# Reading an antibody interface with ThiS, swap by swap

The target is the sulfur carrier protein ThiS from Gammaproteobacteria: MNILVNGLEVSVSGSRLGSILEELGYVNRVLVTAVNGDFVSVQKRDEFEIKSADKIEVLVPMQGG

The starting antibody Fv, with its heavy chain (HC) and light chain (LC) each numbered sequentially: VH: QVQLQESGPGLVKPSQTLSLTCSFSGFSLDDSGVEVGWIRQPSGKGLEWLAYIDYDDDTSYNPSLKSRLTISKDTSKNQVSLKITSVTAADTAVYFCARATEEGFDYWGQGTLVTVSS VL: DIQMTQSTSSLSASVGDRVTITCRASQRVSKVVAWYQQKPGKAVKLLIYYENKLHSGVPSRFSGSGSGTDYTLTISSLQQEDFATYFCQQLYGYPPTFGQGTKLEIK

Folding the sequences together gives this model.
Amino acid sequence: MNILVNGLEVSVSGSRLGSILEELGYVNRVLVTAVNGDFVSVQKRDEFEIKSADKIEVLVPMQGG
Amino acid sequence: QVQLQESGPGLVKPSQTLSLTCSFSGFSLDDSGVEVGWIRQPSGKGLEWLAYIDYDDDTSYNPSLKSRLTISKDTSKNQVSLKITSVTAADTAVYFCARATEEGFDYWGQGTLVTVSS
Amino acid sequence: DIQMTQSTSSLSASVGDRVTITCRASQRVSKVVAWYQQKPGKAVKLLIYYENKLHSGVPSRFSGSGSGTDYTLTISSLQQEDFATYFCQQLYGYPPTFGQGTKLEIK
Repeated sequence: MNILVNGLEVSVSGSRLGSILEELGYVNRVLVTAVNGDFVSVQKRDEFEIKSADKIEVLVPMQGG
Repeated sequence: QVQLQESGPGLVKPSQTLSLTCSFSGFSLDDSGVEVGWIRQPSGKGLEWLAYIDYDDDTSYNPSLKSRLTISKDTSKNQVSLKITSVTAADTAVYFCARATEEGFDYWGQGTLVTVSS
Repeated sequence: DIQMTQSTSSLSASVGDRVTITCRASQRVSKVVAWYQQKPGKAVKLLIYYENKLHSGVPSRFSGSGSGTDYTLTISSLQQEDFATYFCQQLYGYPPTFGQGTKLEIK
């Protein structure tokens, strides 16, 4: 499915936020995540369903770049 | 119960190395999703982030101070240490350690004052 | 670096007052803003994260709001223990940066 990650269109095979983050290489990091402007806690990511055209923000606040 | 406690020398002479230790309990740096960092506050001034370290030994440093900072950990003792080289009076501050999560710095120590003076 | 500006450095209020503290970012920070309470000699406490989320154990009289560059912390009915210094922080950009603080004093 196609979704927006940090403003960029991305094709992913997973449907849960946790799986999508892993697919995109966001492993072993402290992240701040939001879907359509709403915060999603780390405990909720594996159960949070992502729909086509959802807007995901992923931030790594304590590291450069 | 998450708790952090700073310890440091109190007084350091200019040009020496300042060494600080953070001892913590109620969590482990072996757990993914948490980090420990250092923040300082000069008297009457705001908070300045210095550094952090995660379970995987990834480190990050405030770019303005990076050449003088070294953060390290001893996971078996639940301790994180910070060294600041070549100190001056501008390094006089209260130094805090804090745990970082997706929420930000969710638990802090009470701080330790370090004075740099001849 | 993203600057966080708290234009009011000191504010006087009485117990029971509604108090609002403001913070402005030098660029958009997409609600990735936290608020902290500091008392002398005490550990700093996280109050609010991600604009309006209440940290565990924080009384419900504390609330946050804002968007873009403008963010607020509100205390709906001020208590004696709320006299402290309050800091905002952005975690959207690197490095994370704090506001200069707003000291809330007894009137």

Every structure and every verdict on binding here comes from computation, and none from measurement.

## 1. HC Ala100→Phe

If HC Ala100→Phe is made, the binder is predicted to bind ThiS better. In CDR-H3, alanine touches only Met62, in the target's C-terminal tail. Phenylalanine keeps that contact and reaches target Val30 and Pro61, while HC Trp49 and LC Pro96 also settle against the methionine.

A few contacts disappear, including a hydrogen bond from HC Tyr52 to the target backbone, but fuller packing of this hydrophobic patch seems to outweigh them. This mutant becomes the parent sequence, on which the next swap is made.

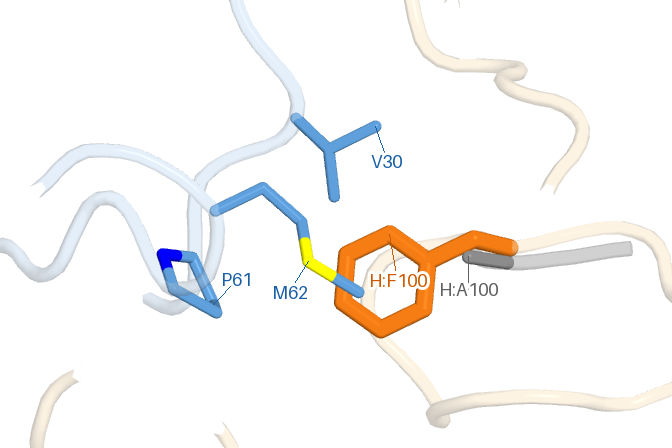
HC Ala100→Phe, with the old side chain in gray, the new one in orange, and target Val30, Pro61 and Met62 in blue. Dashes in these pictures mark polar contacts in a single prediction; the text counts only contacts that most of the models share.

## 2. HC Glu35→Ala

If HC Glu35→Ala is engineered into this binder, ThiS is expected to find it a tighter partner. The CDR-H1 glutamate lies against target Val30, whereas alanine makes no lasting contact. Burying a charge beside a hydrophobic side chain is costly, so removing it probably helps.

Nearby, HC Tyr55 shifts its hydrogen bond from target Asn28 to the backbone of Arg29, and HC Asp56 meets target Asn28. The swap joins the parent sequence.

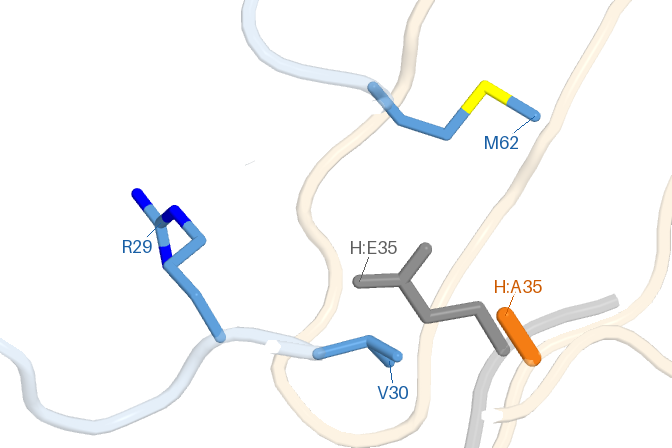
HC Glu35→Ala beside target Arg29, Val30 and Met62.

## 3. HC Tyr55→Phe and LC Tyr50→Arg

Now the mutant with HC Tyr55→Phe and LC Tyr50→Arg versus the parent sequence: its predicted binding is far weaker. In the parent, HC Tyr55 in CDR-H2 contacts target Asn28 and Arg29, and LC Tyr50 in CDR-L2 covers target Val32, Ala34 and Phe39.

The mutant cannot be placed reliably on ThiS, so its contacts are unknown. Arginine looks ill suited to that nonpolar patch, although this pair cannot separate the two swaps. Neither is kept.

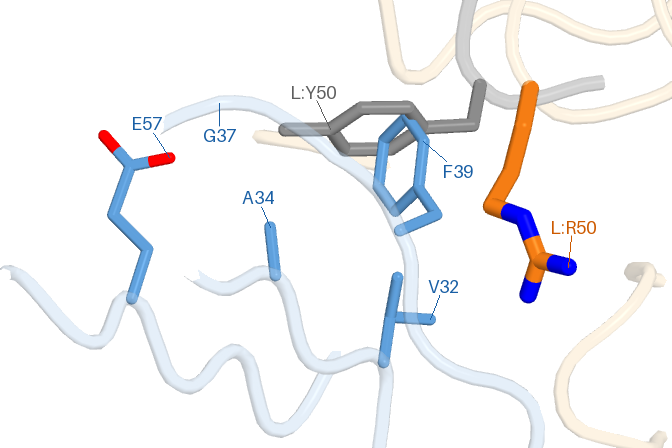
LC Tyr50→Arg with target Val32, Ala34 and Phe39.

## 4. HC Tyr52→Trp and HC Ser60→Met

Taken as a pair, HC Tyr52→Trp and HC Ser60→Met are predicted to leave the binder holding ThiS far less tightly. Both CDR-H2 positions still touch target Met62, and tryptophan adds Pro61. However, the serine's hydrogen bond to the Met62 backbone is gone, and HC Trp49 and HC Phe100 lose their hold on that residue. Two enlarged side chains may crowd its pocket. The parent sequence stays.

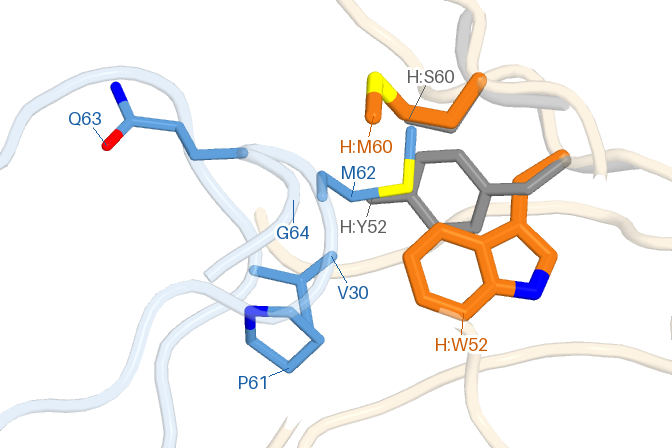
HC Tyr52→Trp and HC Ser60→Met around target Pro61, Met62 and Gln63.

## 5. LC Tyr94→Gly

Computed affinity after LC Tyr94→Gly stands below that of the parent sequence. The CDR-L3 tyrosine lies along target Met62, Gln63 and Gly64, while glycine only grazes Met62. HC Tyr52 gains a hydrogen bond to the backbone of target Pro61, but this apparently cannot replace a side chain that supports the far end of the tail. Tyrosine remains.

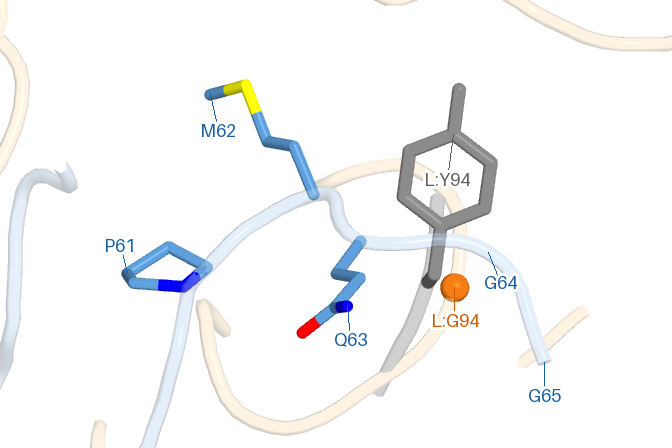
LC Tyr94→Gly alongside target Pro61 through Gly65.

## 6. LC Tyr50→Met

If LC Tyr50→Met is made, the binder is expected to bind ThiS far worse. Methionine still meets target Val32 and Phe39 but misses Ala34. That loss hardly explains so large a drop, since mutant 1 lost the same contact and improved. Perhaps a flat, rigid ring fits this surface in a way a flexible chain cannot. The swap is dropped.

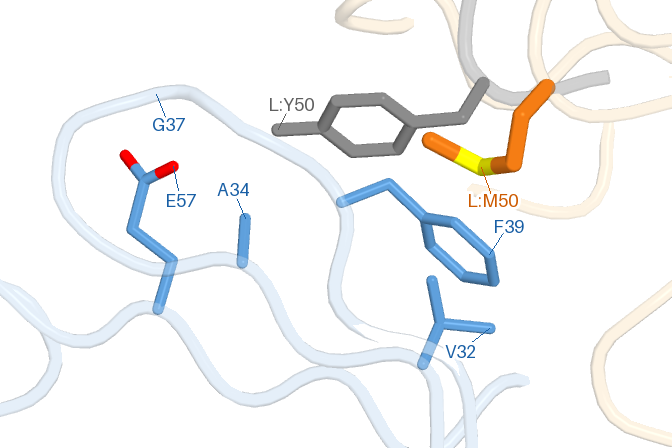
LC Tyr50→Met facing target Val32, Ala34 and Phe39.

## 7. HC Tyr55→Ser

With HC Tyr55→Ser engineered in, ThiS is predicted to find the binder an essentially unchanged partner. Serine merely brushes target Asn28, giving up the ring's packing and the hydrogen bond to the Arg29 backbone. A few contacts elsewhere fade too.

This tyrosine therefore seems dispensable, which makes LC Tyr50→Arg the likelier cause of the drop in mutant 3. With no gain, the parent sequence stands.

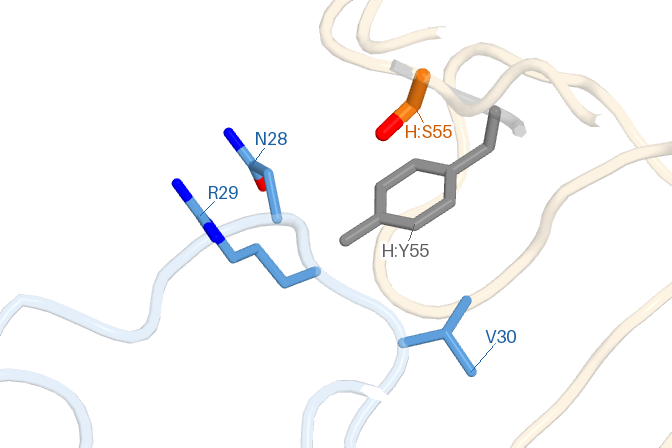
HC Tyr55→Ser near target Asn28, Arg29 and Val30.

## 8. HC Ser60→Tyr and LC Lys31→Thr

So, the mutant with HC Ser60→Tyr and LC Lys31→Thr versus the parent sequence: modelled binding is much weaker. The serine hydrogen-bonds to the backbone of target Met62, whereas the CDR-L1 lysine hardly reaches target Gly37. No dependable structure emerges for the mutant complex. Bulk at HC position 60 is a reasonable suspect, but the LC swap may contribute, and both are set aside.

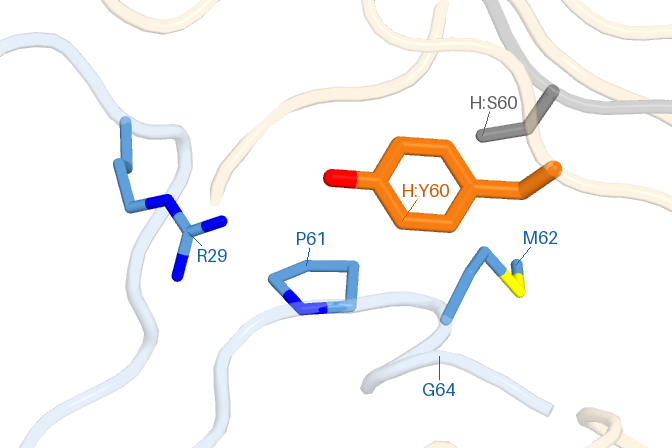
HC Ser60→Tyr with target Arg29, Pro61, Met62 and Gly64.

## 9. HC Asp54→Thr and HC Glu102→Ser

Taken together, HC Asp54→Thr and HC Glu102→Ser give a mutant expected to bind far less tightly than the parent sequence. The CDR-H2 aspartate only skims target Asn28 and Arg29. The CDR-H3 glutamate does much more: it rests against target Phe39, Ser41 and Val42, hydrogen-bonds to the Val42 backbone and forms a salt bridge with Arg45.

A short, neutral serine is unlikely to do all that, though the mutant's placement is too uncertain to tell. Neither swap goes forward.

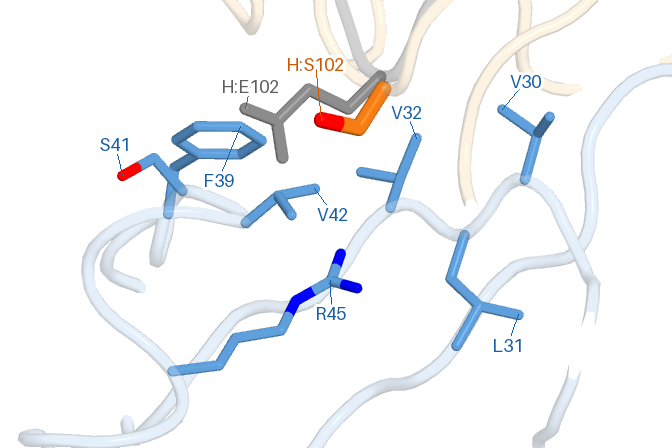
HC Glu102→Ser opposite target Phe39, Ser41, Val42 and Arg45.

## 10. HC Ser60→Trp

Predicted affinity after HC Ser60→Trp stands far below that of the parent sequence. Tryptophan leans on target Gln63 and abandons the serine's packing and hydrogen bond at Met62. HC Asp58 also loses its salt bridge to target Arg29, and new backbone hydrogen bonds between CDR-L3 and the tail do not make up the difference.

With this position changed alone, the case for a small polar side chain is stronger. Serine stays.

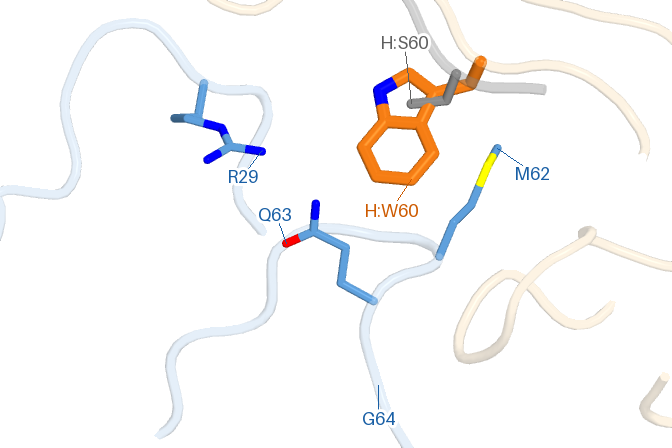
HC Ser60→Trp beside target Arg29, Met62 and Gln63.

## 11. HC Glu102→Gln and LC Tyr92→Ile

If HC Glu102→Gln and LC Tyr92→Ile are made, the binder is predicted to bind far worse. Isoleucine in CDR-L3 preserves the tyrosine's contact with target Leu59. Glutamine still touches target Phe39 and Val42, but loses the Ser41 contact, the backbone hydrogen bond and the Arg45 salt bridge.

Because glutamine is nearly the same shape as glutamate, the missing charge is a plausible cause, although the LC swap cannot be cleared. Both are discarded.

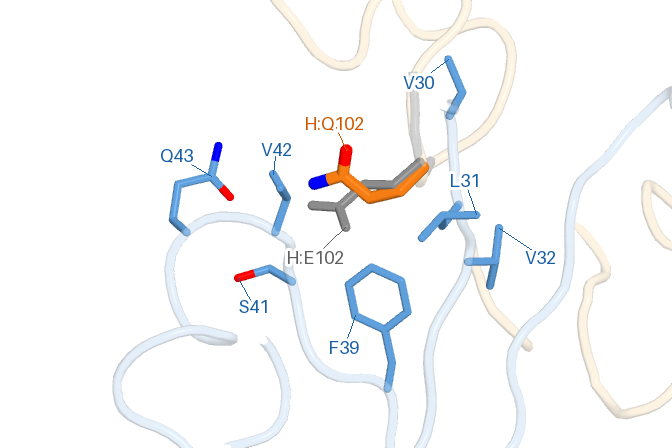
HC Glu102→Gln with target Phe39, Ser41 and Val42.

## 12. LC Val32→Tyr

If LC Val32→Tyr is engineered in, ThiS is expected to find the binder much the same partner. The CDR-L1 valine touches target Leu59. Tyrosine adds target Val32 and a hydrogen bond to Glu57, while LC Tyr50 shifts off target Val32 toward Gly37 and Asp38. One ring may simply be taking over from another, and exposed hydrogen bonds often gain little over bonds to water. The parent sequence is retained.

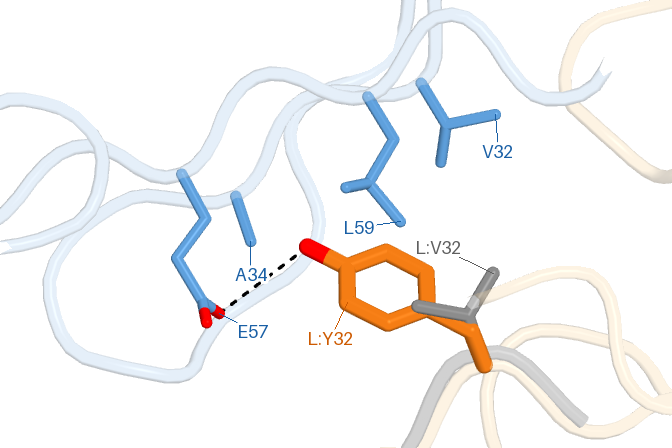
LC Val32→Tyr against target Val32, Glu57 and Leu59.

## 13. LC Tyr94→Leu

Next, the LC Tyr94→Leu mutant versus the parent sequence: computed binding is weaker. Leucine holds on to target Met62 but no longer reaches Gln63 or Gly64. Neighbouring CDR-L3 residues gain backbone hydrogen bonds to the tail, while HC Ser60 loses its own. As with glycine, a residue here that meets only the methionine seems insufficient, and the swap is left behind.

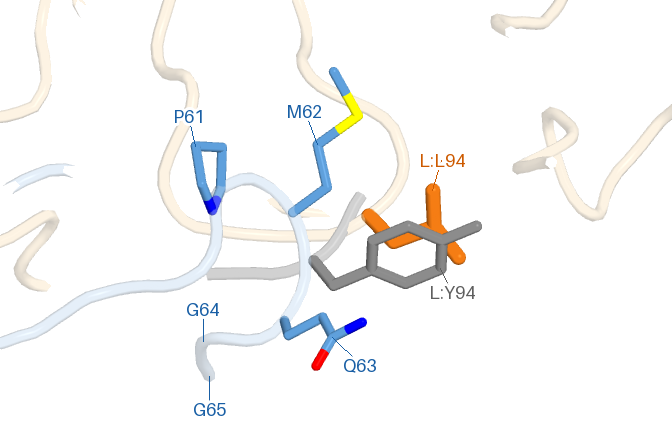
LC Tyr94→Leu alongside target Pro61 through Gly65.

## 14. HC Gly33→Asp and HC Tyr52→Val

Taken as a whole, the mutant with HC Gly33→Asp and HC Tyr52→Val is predicted to bind more tightly than the parent sequence. In CDR-H1, glycine scarcely meets target Val30, whereas aspartate rests on Val42 at the start of a target helix, where negative charge is often welcome. Valine keeps the tyrosine's contact with target Met62 using less bulk.

HC Ser32 also reaches target Asn28, and the hydrogen bond from HC Tyr55 returns there. Either swap or both could supply the gain, and both enter the parent sequence.

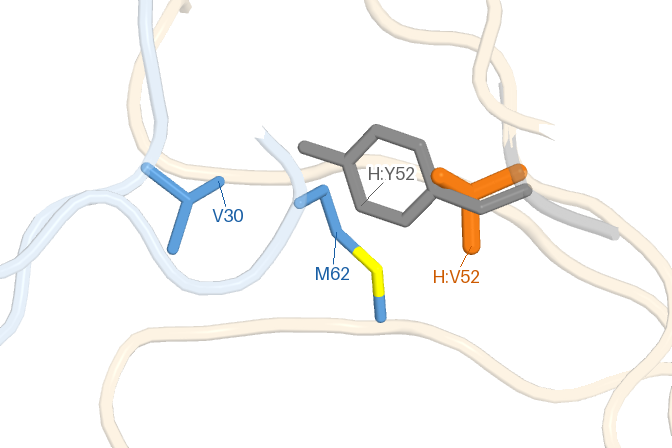
HC Tyr52→Val near target Val30 and Met62.

## 15. LC Leu91→Phe and LC Tyr94→His

Modelled affinity after LC Leu91→Phe and LC Tyr94→His stands roughly level with that of the parent sequence. Phenylalanine turns a glancing CDR-L3 contact with target Pro61 into steady packing. Histidine retains target Gly64 but lets go of Met62 and Gln63. A gain may offset a loss, or both swaps may be neutral. Neither is adopted.

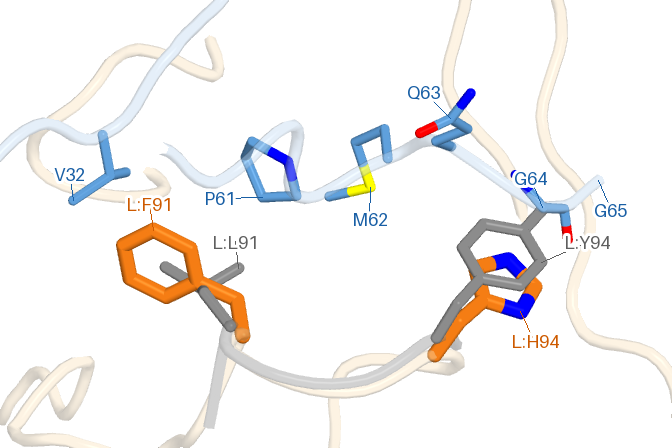
LC Leu91→Phe and LC Tyr94→His with target Val32 and Pro61 through Gly65.

## 16. LC Tyr94→Gln

If LC Tyr94→Gln is made, the binder is expected to bind ThiS about equally well. In place of the ring's packing from target Met62 to Gly64, glutamine touches Pro61 and hydrogen-bonds to the backbones of Pro61 and Gln63. Polar contacts can apparently stand in for aromatic packing here, an option neither glycine nor leucine has the side chain for. The parent sequence keeps tyrosine.

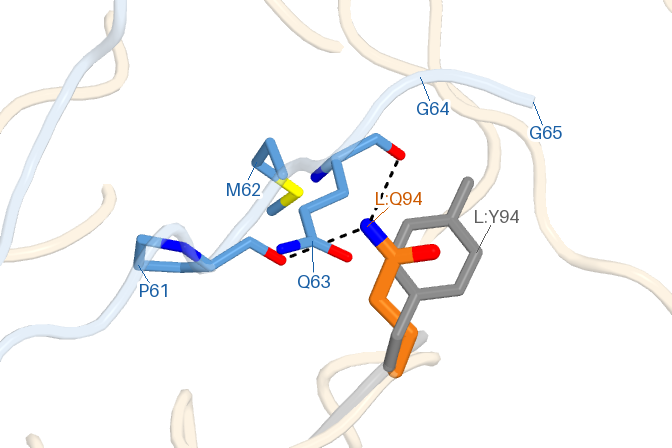
LC Tyr94→Gln beside target Pro61 through Gly65.

## 17. HC Asp33→Leu and HC Glu102→Met

If HC Asp33→Leu and HC Glu102→Met are engineered into this binder, ThiS is predicted to find it a far looser partner. Leucine still touches target Val42, and methionine still covers Phe39, Ser41 and Val42. Gone are the glutamate's salt bridge and backbone hydrogen bond, along with the bond from HC Tyr55 to target Asn28.

Packing alone seems unable to satisfy this site, though the cost cannot be divided between the two lost acids. Neither swap is kept.

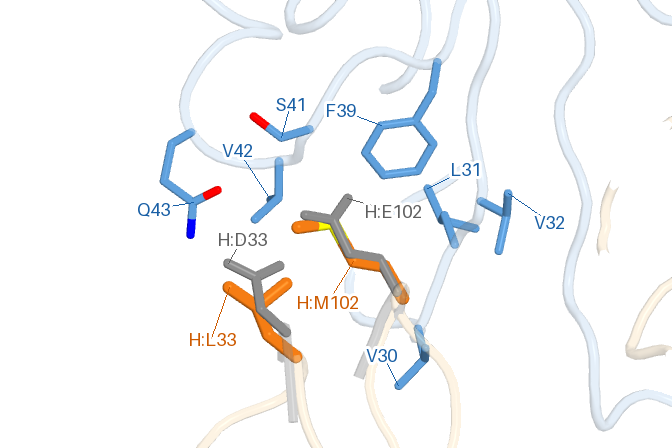
HC Asp33→Leu and HC Glu102→Met around target Phe39, Ser41 and Val42.

## What ThiS wants from a binder

The best design is mutant 14, which carries HC Gly33→Asp, Glu35→Ala, Tyr52→Val and Ala100→Phe and is predicted to bind far better than the start.

Its sequence: VH: QVQLQESGPGLVKPSQTLSLTCSFSGFSLDDSDVAVGWIRQPSGKGLEWLAVIDYDDDTSYNPSLKSRLTISKDTSKNQVSLKITSVTAADTAVYFCARFTEEGFDYWGQGTLVTVSS VL: DIQMTQSTSSLSASVGDRVTITCRASQRVSKVVAWYQQKPGKAVKLLIYYENKLHSGVPSRFSGSGSGTDYTLTISSLQQEDFATYFCQQLYGYPPTFGQGTKLEIK

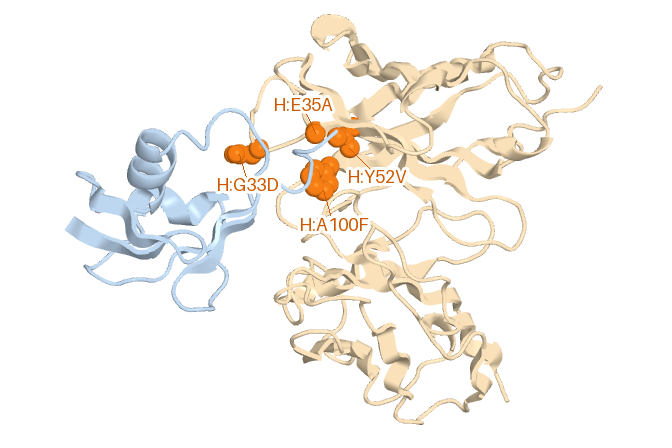
The final complex, with ThiS in pale blue, the binder in pale orange and the side chains that differ from the start as orange spheres.

The predictions favor a hydrophobic pocket around target Met62, with HC Phe100 also reaching target Val30 and Pro61. At its edge they prefer a small hydrogen-bonding residue, HC Ser60. Around target Phe39, they favor the aromatic LC Tyr50 and the acidic HC Glu102, which pairs with target Arg45. Every mutant lacking that glutamate fares far worse, although each carries a second swap. HC Asp33 and HC Val52 are favored as a pair.

There is more freedom at HC 55, which tolerates serine, and LC 32, which tolerates tyrosine. LC 94 appears to need an aromatic or polar side chain that engages the target's tail beyond Met62.

The predictions argue against glutamate at HC 35, bulk at HC 60, a neutral residue at HC 102, losing the ring at LC 50, and glycine or leucine at LC 94.